Mutations of a minibinder against a bacterial thiamine-binding protein domain

A lone tryptophan, set in a helix beside a β-sheet, marks the binding site on this thiamine-binding protein domain-containing protein from bacteria. The starting 77-residue minibinder pairs its fourth strand with that sheet and lays a helix on either side. Every structure and binding effect described here is predicted by computation, not measured.

Target sequence: MLFSLAMFPVGGGDSLVEPVSEVIDEIDRSGLPYEVTGMDTVIEGEWDEVMPVIKRAEERLRQKHDRVYMLLAVDDHKGATNRLNQAVRDVEKRLGKPVSR

Starting binder sequence: MSILARAMDEIMDLFRSDAPPIDSLRVGDHTFDAYRVEDYIVLSGDGRGLTFDEIREVIERAMDEYEVDVVILVVDR

Predicted complex (target, then binder):
């Protein structure tokens, strides 16, 4: 399942670099597979894995801001996987064994 | 490319145009306007006091009711 998140404070002035960096830091600390884009961050996981991460990221922003905007896209296509792991899985399928070191 | 990145221009145009929603959904004390954008559903509403369990519930209901694999929730909290 893929979650695309954009979250930022309401009326936070001219720069969003710090708030966006704080959200990305929480996602990075989660250990979940993720990719930062120019507009949002894509996270692979299940509901129970991803929701606590988003909750912690929001709590961190609320320490400095009263309100936040949240845009959350959920993509639940059958067989959908994180593109970050797709190349490894494709190689494993071709070799007929797990790719490891 | 993320779904948000693909849909962002269409979502912004939707809210600027004052187009009416196709439906509304209620979870707990919250009501969300539902909009169809291509293959997606966009849910918009006031997110104050909305729990993360309610977020999951409204998204899953929209997927089932409107037969879509992608839902975009837009809230202020």
């Amino acid at each position: 399942m893929l979650f695309s998140l954009a979250m930022f404070p309401v009326g936070g002035g001219d720069s969003l670099v710090e708030p966006v960096s704080e959200v990305i830091d929480e996602i990075d600390r989660s250990g979940l597979p993720y990719e930062v884009t120019g507009m949002d961050t894509v996270i692979e996981g299940e509901w129970d894995e991803v929701m606590p991460v988003i909750k912690r990221a929001e709590e961190r922003l609320r320490q400095k801001h009263d309100r936040v905007y949240m845009l959350l896209a959920v993509d639940d296509h059958k067989g959908a996987t994180n593109r970050l792991n797709q190349a490894v899985r494709d190689v494993e399928k071709r070799l007929g064994k797990p790719v490891s070191r | 490319m993320s779904i948000l990145a693909r849909a962002m221009d269409e979502i912004m145009d939707l809210f600027r145009s004052d187009a009416p929603p196709i439906d509304s959904l209620r979870v707990g004390d919250h009501t969300f306007d539902a909009y169809r954008v291509e293959d997606y559903i966009v849910l918009s509403g006031d997110g104050r006091g909305l729990t993360f369990d309610e977020i999951r519930e409204v998204i899953e209901r929209a997927m089932d009711e409107y037969e879509v694999d992608v839902v975009i929730l837009v809230v202020d909290r």

Each variant is compared with the parent sequence, the best design up to that point. Mutations are always in the binder, and target residues are identified as such.

The first variant combines Leu4 to Tyr, Met63 to Phe and Leu73 to Phe. Leu4, in helix 1, rests on target Ser4, Leu5, Asp40, Leu71 and Ala73. Met63, in helix 2, touches target Val74 and Asp76, and Leu73, in strand 4, pairs its backbone with target Leu72. With these mutations in place, the target is predicted to be engaged less well than by the parent. Phe63 keeps the same partners and Phe73 adds packing on target Leu72, while Tyr4 trades target Ser4, Leu5 and Ala73 for Ala6. The rings may be too bulky, though none is tested alone here.

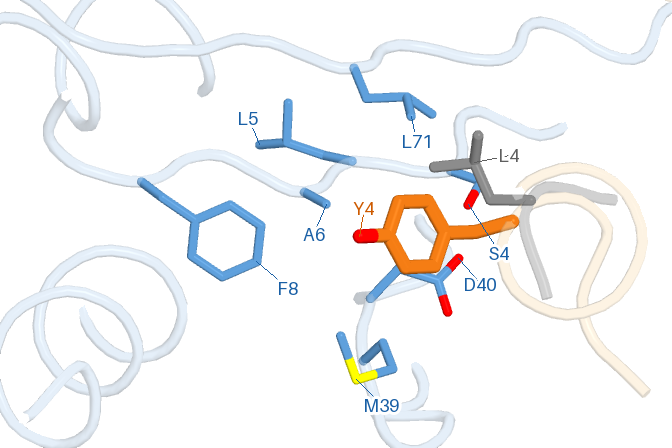
Leu4 to Tyr near target Ser4, Asp40 and Leu71, with the old side chain gray, the new one orange and target residues blue. The close-ups each come from a single predicted structure, whose polar contacts are dashed; a bond that most other predictions lack is treated as absent in the text.

Phe52 to Tyr alters a helix 2 residue lying against target Ile54 and Lys55. Predicted binding improves, and the variant becomes the parent. Tyr52 keeps that packing, also reaches target Met51 and Met70, and hydrogen-bonds to target Glu58. Tyrosine probably suits this spot because its ring covers nonpolar surface while its hydroxyl meets a carboxylate.

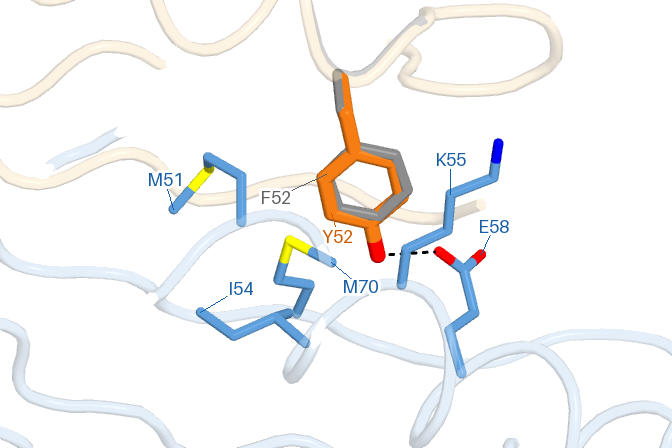
Phe52 to Tyr among target Met51, Ile54, Lys55, Glu58 and Met70.

The next variant carries Ile3 to Asn, Asp69 to Phe, Leu73 to Val and Arg77 to Tyr. Ile3 grazes the target sheet, while Asp69 and Leu73 form backbone hydrogen bonds to target Asp76 and Leu72. The terminal Arg77 makes a salt bridge with target Glu58 and a hydrogen bond, involving backbone, with target Arg62. The predicted outcome is a large loss of affinity. Strand pairing survives and Asn3 hydrogen-bonds to target Asp75, but Tyr77 loses both of those polar links, a plausible contributor.

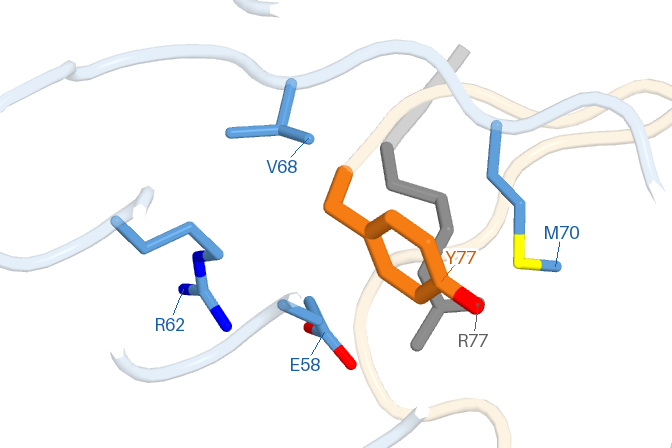
Arg77 to Tyr beside target Glu58, Arg62, Val68 and Met70.

Ser2 to Asp, Tyr52 to Pro, Ile59 to Leu and Ile72 to Leu come together. Ser2 hydrogen-bonds to target Asp40, Tyr52 lies along the target helix, Ile59 touches target Trp47 and Val74, and Ile72 touches target Ala73. Modelled engagement is far weaker than the parent's. Both leucines keep their packing, but Pro52 retains only target Met51, and Asp2 loses the hydrogen bond. Removal of the ring and repulsion from target Asp40 are both likely costs.

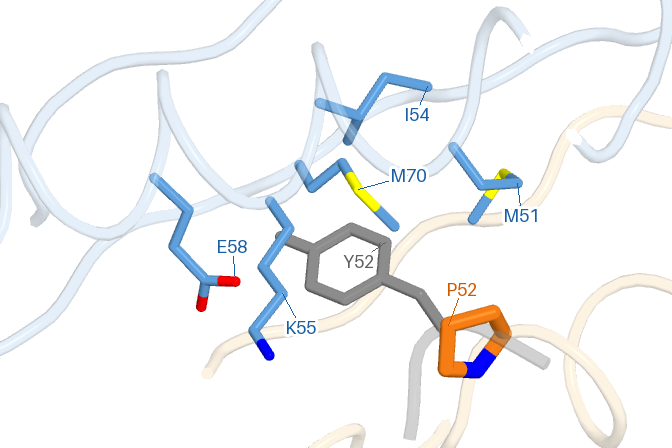
Tyr52 to Pro near target Met51, Ile54, Lys55, Glu58 and Met70.

Another variant joins Ile3 to Thr, Leu4 to Phe, Leu73 to Lys and Asp76 to Glu. The first three positions lie at the target sheet, and Asp76, in strand 4, forms a salt bridge with target Arg67. Predicted binding suffers severely. No reliable bound arrangement emerges, so contacts cannot explain the result, although Lys73 might place a charge in nonpolar surroundings.

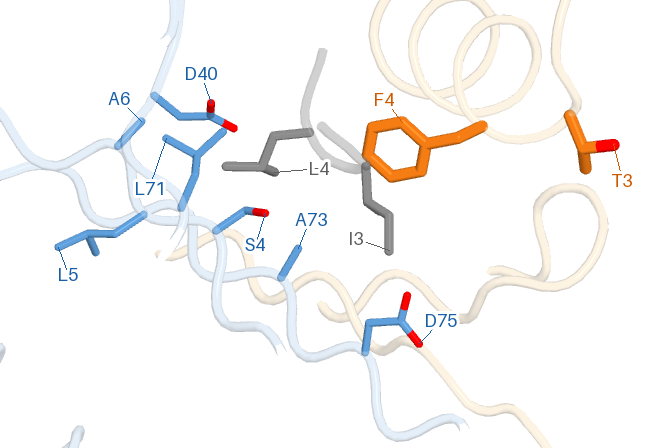
Leu4 to Phe and Ile3 to Thr, laid onto the parent's pose, near target Ser4, Leu71, Ala73 and Asp75.

Ala34 to Val, Asp69 to Ser and Asp76 to Ser follow. Ala34, in strand 2, is away from the target. Asp69, in the loop before strand 4, meets target Asp76 and His77, and binder Asp76 meets target Arg67 and Tyr69. A gain of affinity is predicted, and all three mutations are carried forward. Ser69 keeps the same contacts, Ser76 replaces the salt bridge with a hydrogen bond, and Val34 remains out of contact. Removing negative charge near the target's aspartates may help, but the individual contributions are unresolved.

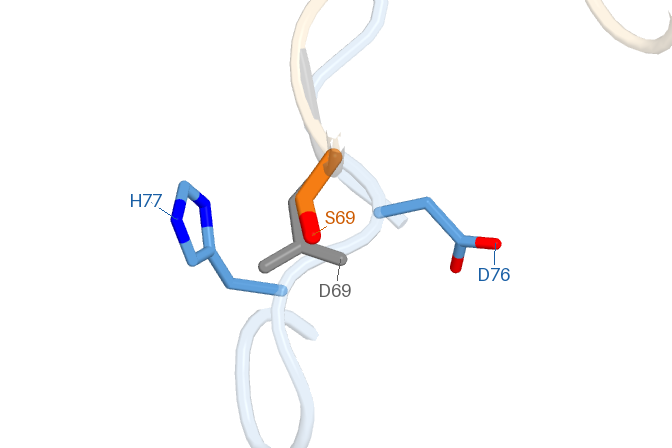
Asp69 to Ser beside target Asp76 and His77.

Leu4 to Ile, Met63 to Gln and Val71 to Lys alter the residue over target Leu71, the residue on target Val74 and Asp76, and a strand residue paired with target Val74. With these in place, computed engagement is much poorer. Ile4 loses target Leu5, Gln63 only brushes target Asp76, and Lys71 keeps the backbone pairing. Polar side chains may be poorly suited to the surface around target Val74.

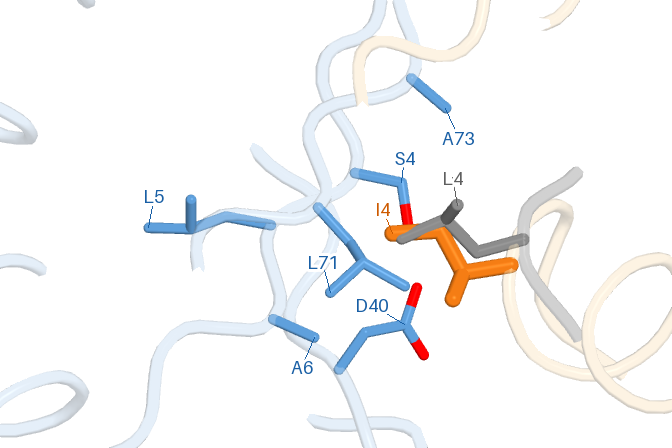
Leu4 to Ile near target Ser4, Leu5, Asp40, Leu71 and Ala73.

Leu4 to Phe, made alone, replaces the side chain on target Ser4, Leu5, Asp40, Leu71 and Ala73. Predicted binding suffers. Phe4 keeps these partners and adds target Ala6 and Leu72, but binder Met8 loses target Leu71. The ring may disturb the seating of helix 1, so wider contact need not mean a better fit.

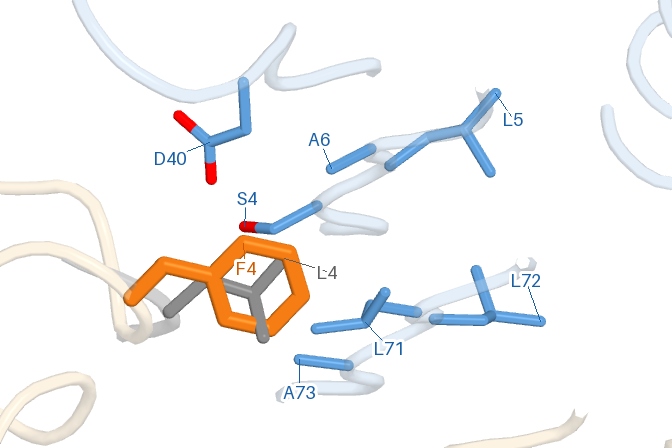
Leu4 to Phe near target Ser4, Ala6, Leu71 and Leu72.

Asp9 to Pro, Leu14 to Ile and Ser17 to Arg, in helix 1, accompany Phe32 to Leu, in strand 2. None of the original residues steadily touches the target. The predicted outcome is a gain of affinity, and this variant becomes the parent. The new residues also stay clear of the target, so contacts do not explain the gain. An effect on the binder's own fold is possible.

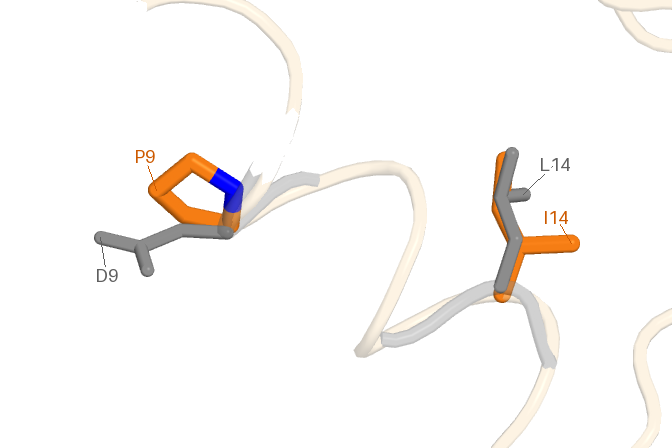
Asp9 to Pro and Leu14 to Ile, with no target residue close enough to be drawn.

Leu4 to Tyr, Ala5 to Gln, Ser69 to Thr and Arg77 to Glu are then combined. In this parent, Leu4 touches target Ser4, Asp40 and Leu71, Ala5 touches target Met39, Ser69 touches target Asp76 and His77, and Arg77 bridges to target Glu58. The target is predicted to be held far less well. Tyr4 gains hydrogen bonds to the target backbone, but Gln5 loses target Met39 and Thr69 loses target His77. Glu77 turns an attraction to target Glu58 into a probable repulsion.

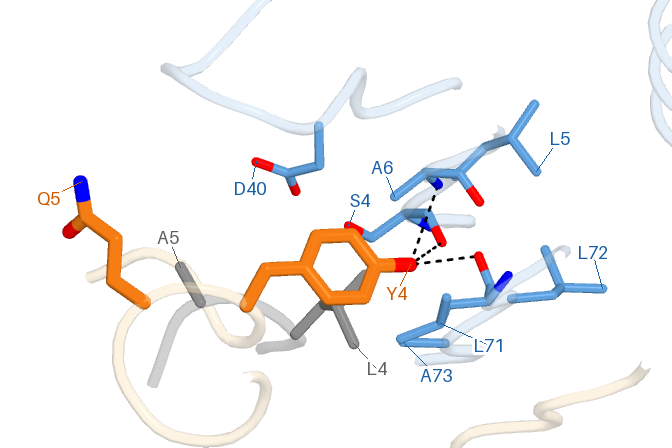
Leu4 to Tyr and Ala5 to Gln near target Ser4, Asp40 and Leu71.

Leu4 to Gln and Ala5 to Val, over target Leu71 and Met39, are paired with Arg48 to Tyr and Ser76 to Asn, both at positions touching target Arg67. Modelled binding falls sharply. Gln4 hydrogen-bonds to the backbone of target Ser4 and Leu71, and Val5 keeps target Met39, but neither Tyr48 nor Asn76 holds target Arg67. The new hydrogen bonds may not repay the cost of burying an amide.

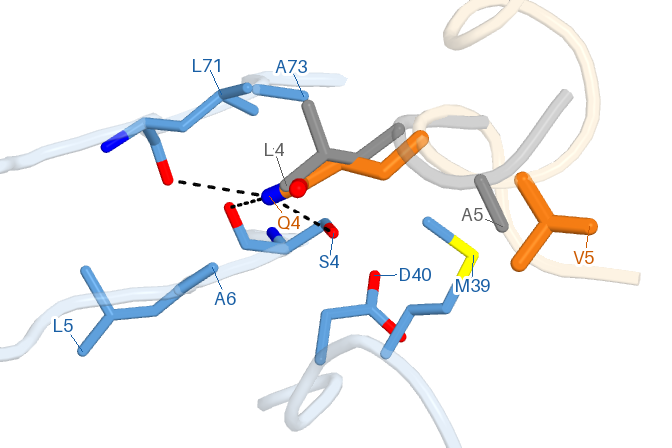
Leu4 to Gln and Ala5 to Val near target Ser4, Met39, Asp40 and Leu71.

Leu4 to Gln recurs with Ile3 to Pro and Arg56 to Val. Leu4 and Ile3 rest on the target sheet, the latter at Asp75, and Arg56, in helix 2, lies on target Trp47 and bridges to target Asp48. A loss of affinity is predicted. Gln4 again bonds to the target backbone, Pro3 makes only glancing contact, and binder Ala5 loses target Met39. Val56 gives up the salt bridge but packs on target Trp47 and Met51. Looser packing of helix 1 is a possible cause.

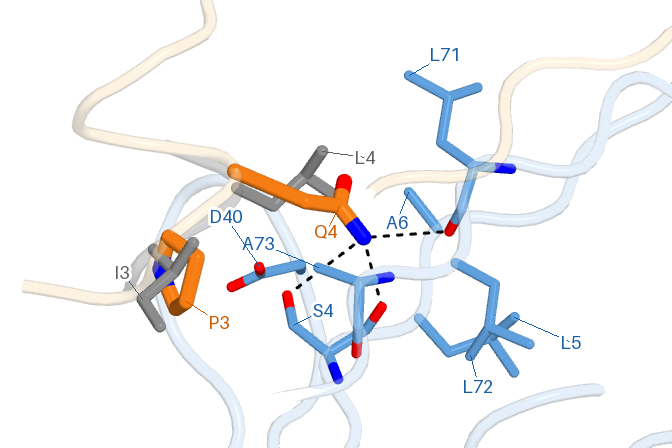
Leu4 to Gln and Ile3 to Pro near target Ser4, Leu71, Ala73 and Asp75.

Ile3 to Ala, Leu4 to Asn, Met63 to Leu and Leu73 to Tyr change residues that meet target Asp75, Leu71, Val74 and Leu72, respectively. With them in place, predicted engagement is far worse. Ala3 loses target Asp75, Leu63 loses target Val74, and Asn4 exchanges packing on target Leu71 for hydrogen bonds. Tyr73 adds packing on target Met70 and Leu72, apparently without offsetting the nonpolar contact lost elsewhere.

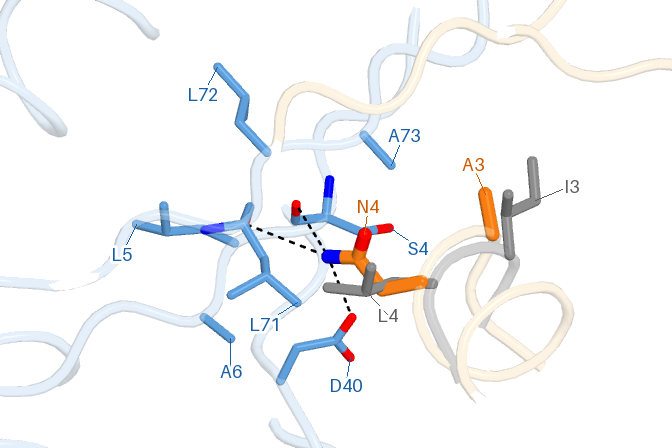
Leu4 to Asn and Ile3 to Ala near target Ser4, Asp40, Leu71 and Ala73.

Arg56 to Gln alone changes the residue that meets target Trp47 and Asp48. Predicted binding is essentially unaffected, and the parent is retained. Gln56 still lies on the tryptophan but forms no salt bridge, suggesting that this charge pair contributes little.

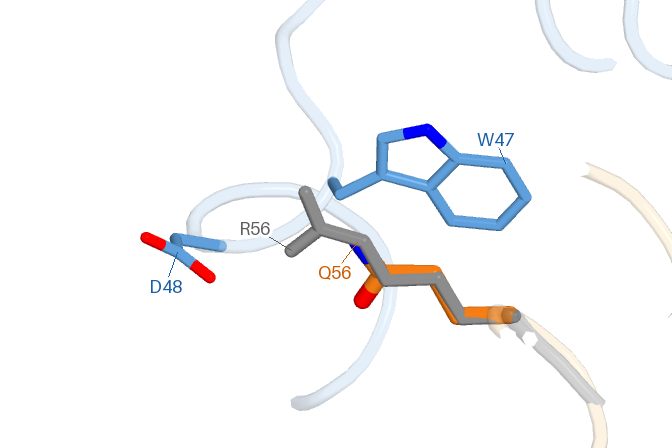
Arg56 to Gln beside target Trp47 and Asp48.

Arg48 to Lys, Arg56 to Lys and Glu60 to Ile are made together. Arg48 sits in a loop against target Arg67, Arg56 meets target Trp47 and Asp48, and Glu60 both packs on and hydrogen-bonds to target Trp47. No appreciable change in affinity is predicted, and the parent stands. Lys48 leaves the target, while Lys56 and Ile60 keep only packing on the tryptophan. Covering its ring may matter more than the polar links around it.

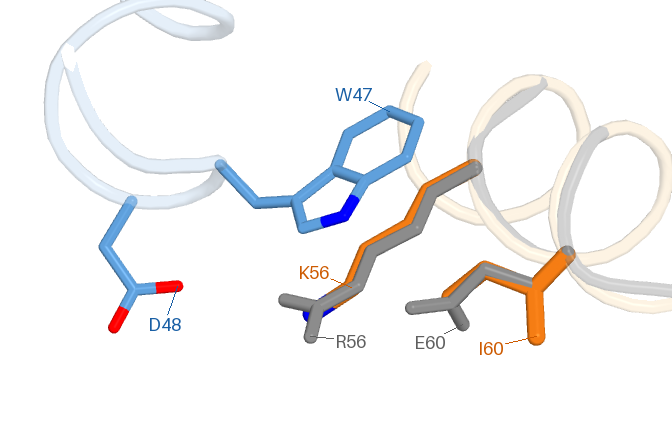
Arg56 to Lys and Glu60 to Ile beside target Trp47 and Asp48.

Ala5 to Val, Ile55 to Lys and Leu73 to Ile involve the contact with target Met39, a helix 2 residue grazing target Met70 and Leu72, and the strand residue paired with target Leu72. Computed engagement is far below the parent's. Val5 keeps its partner, Ile73 adds packing on target Leu72, and Lys55 lies against target Met70, which binder Tyr52 no longer touches. A charge intruding on this nonpolar patch is a likely, but not isolated, cause.

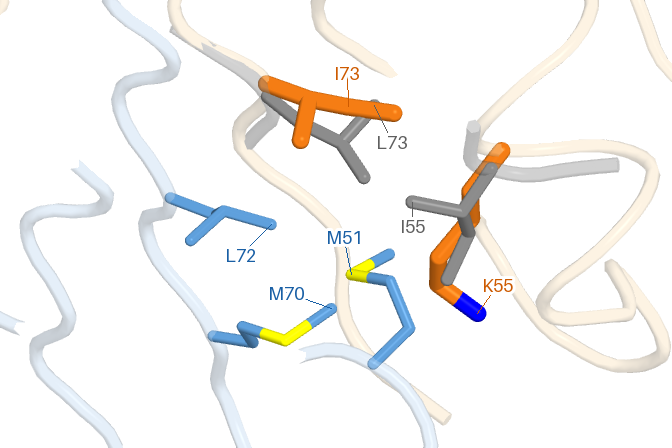
Leu73 to Ile and Ile55 to Lys near target Met51, Met70 and Leu72.

Arg48 to Lys alone alters the loop residue beside the like-charged target Arg67. Predicted binding is about the same, and the mutation is not kept. Lys48 makes no steady contact, so the original one appears dispensable.

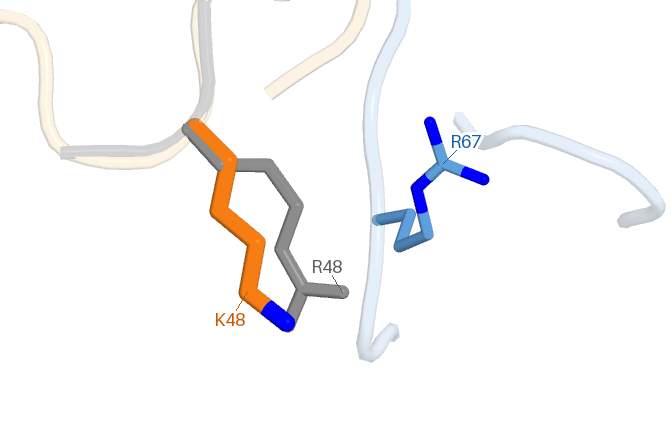
Arg48 to Lys near target Arg67.

The best design overall carries Pro9, Ile14, Arg17, Leu32, Val34, Tyr52, Ser69 and Ser76. Its interface is confidently modelled, and it is predicted to bind far better than the starting design.

Final binder sequence: MSILARAMPEIMDIFRRDAPPIDSLRVGDHTLDVYRVEDYIVLSGDGRGLTYDEIREVIERAMDEYEVSVVILVVSR

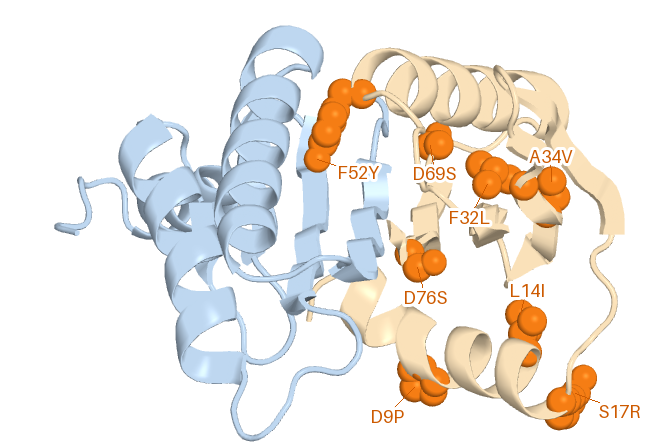
The final complex, with the target pale blue, the binder pale orange and side chains that differ from the start as orange spheres.

The predictions favor a binder whose residues 69 to 77 pair along the target strand from Asp76 to Val68, flanked by nonpolar packing. Tyrosine at binder position 52, reaching target Glu58, is the one gain traced to a single mutation. Leucine is preferred at position 4, where phenylalanine alone is worse and every other replacement occurs in a poorer variant. Evidence from combined mutations favors Arg77 opposite target Glu58, serines at 69 and 76, and the original nonpolar Ile3, Ile55, Met63, Val71 and Leu73. Positions 56 and 60 tolerate other side chains that still cover target Trp47, and position 48 accepts lysine. The predictions argue against proline at 52, acidic residues facing target Asp40 or Glu58, lysine in the nonpolar center of the interface, and trading close packing for extra bulk or hydrogen bonds.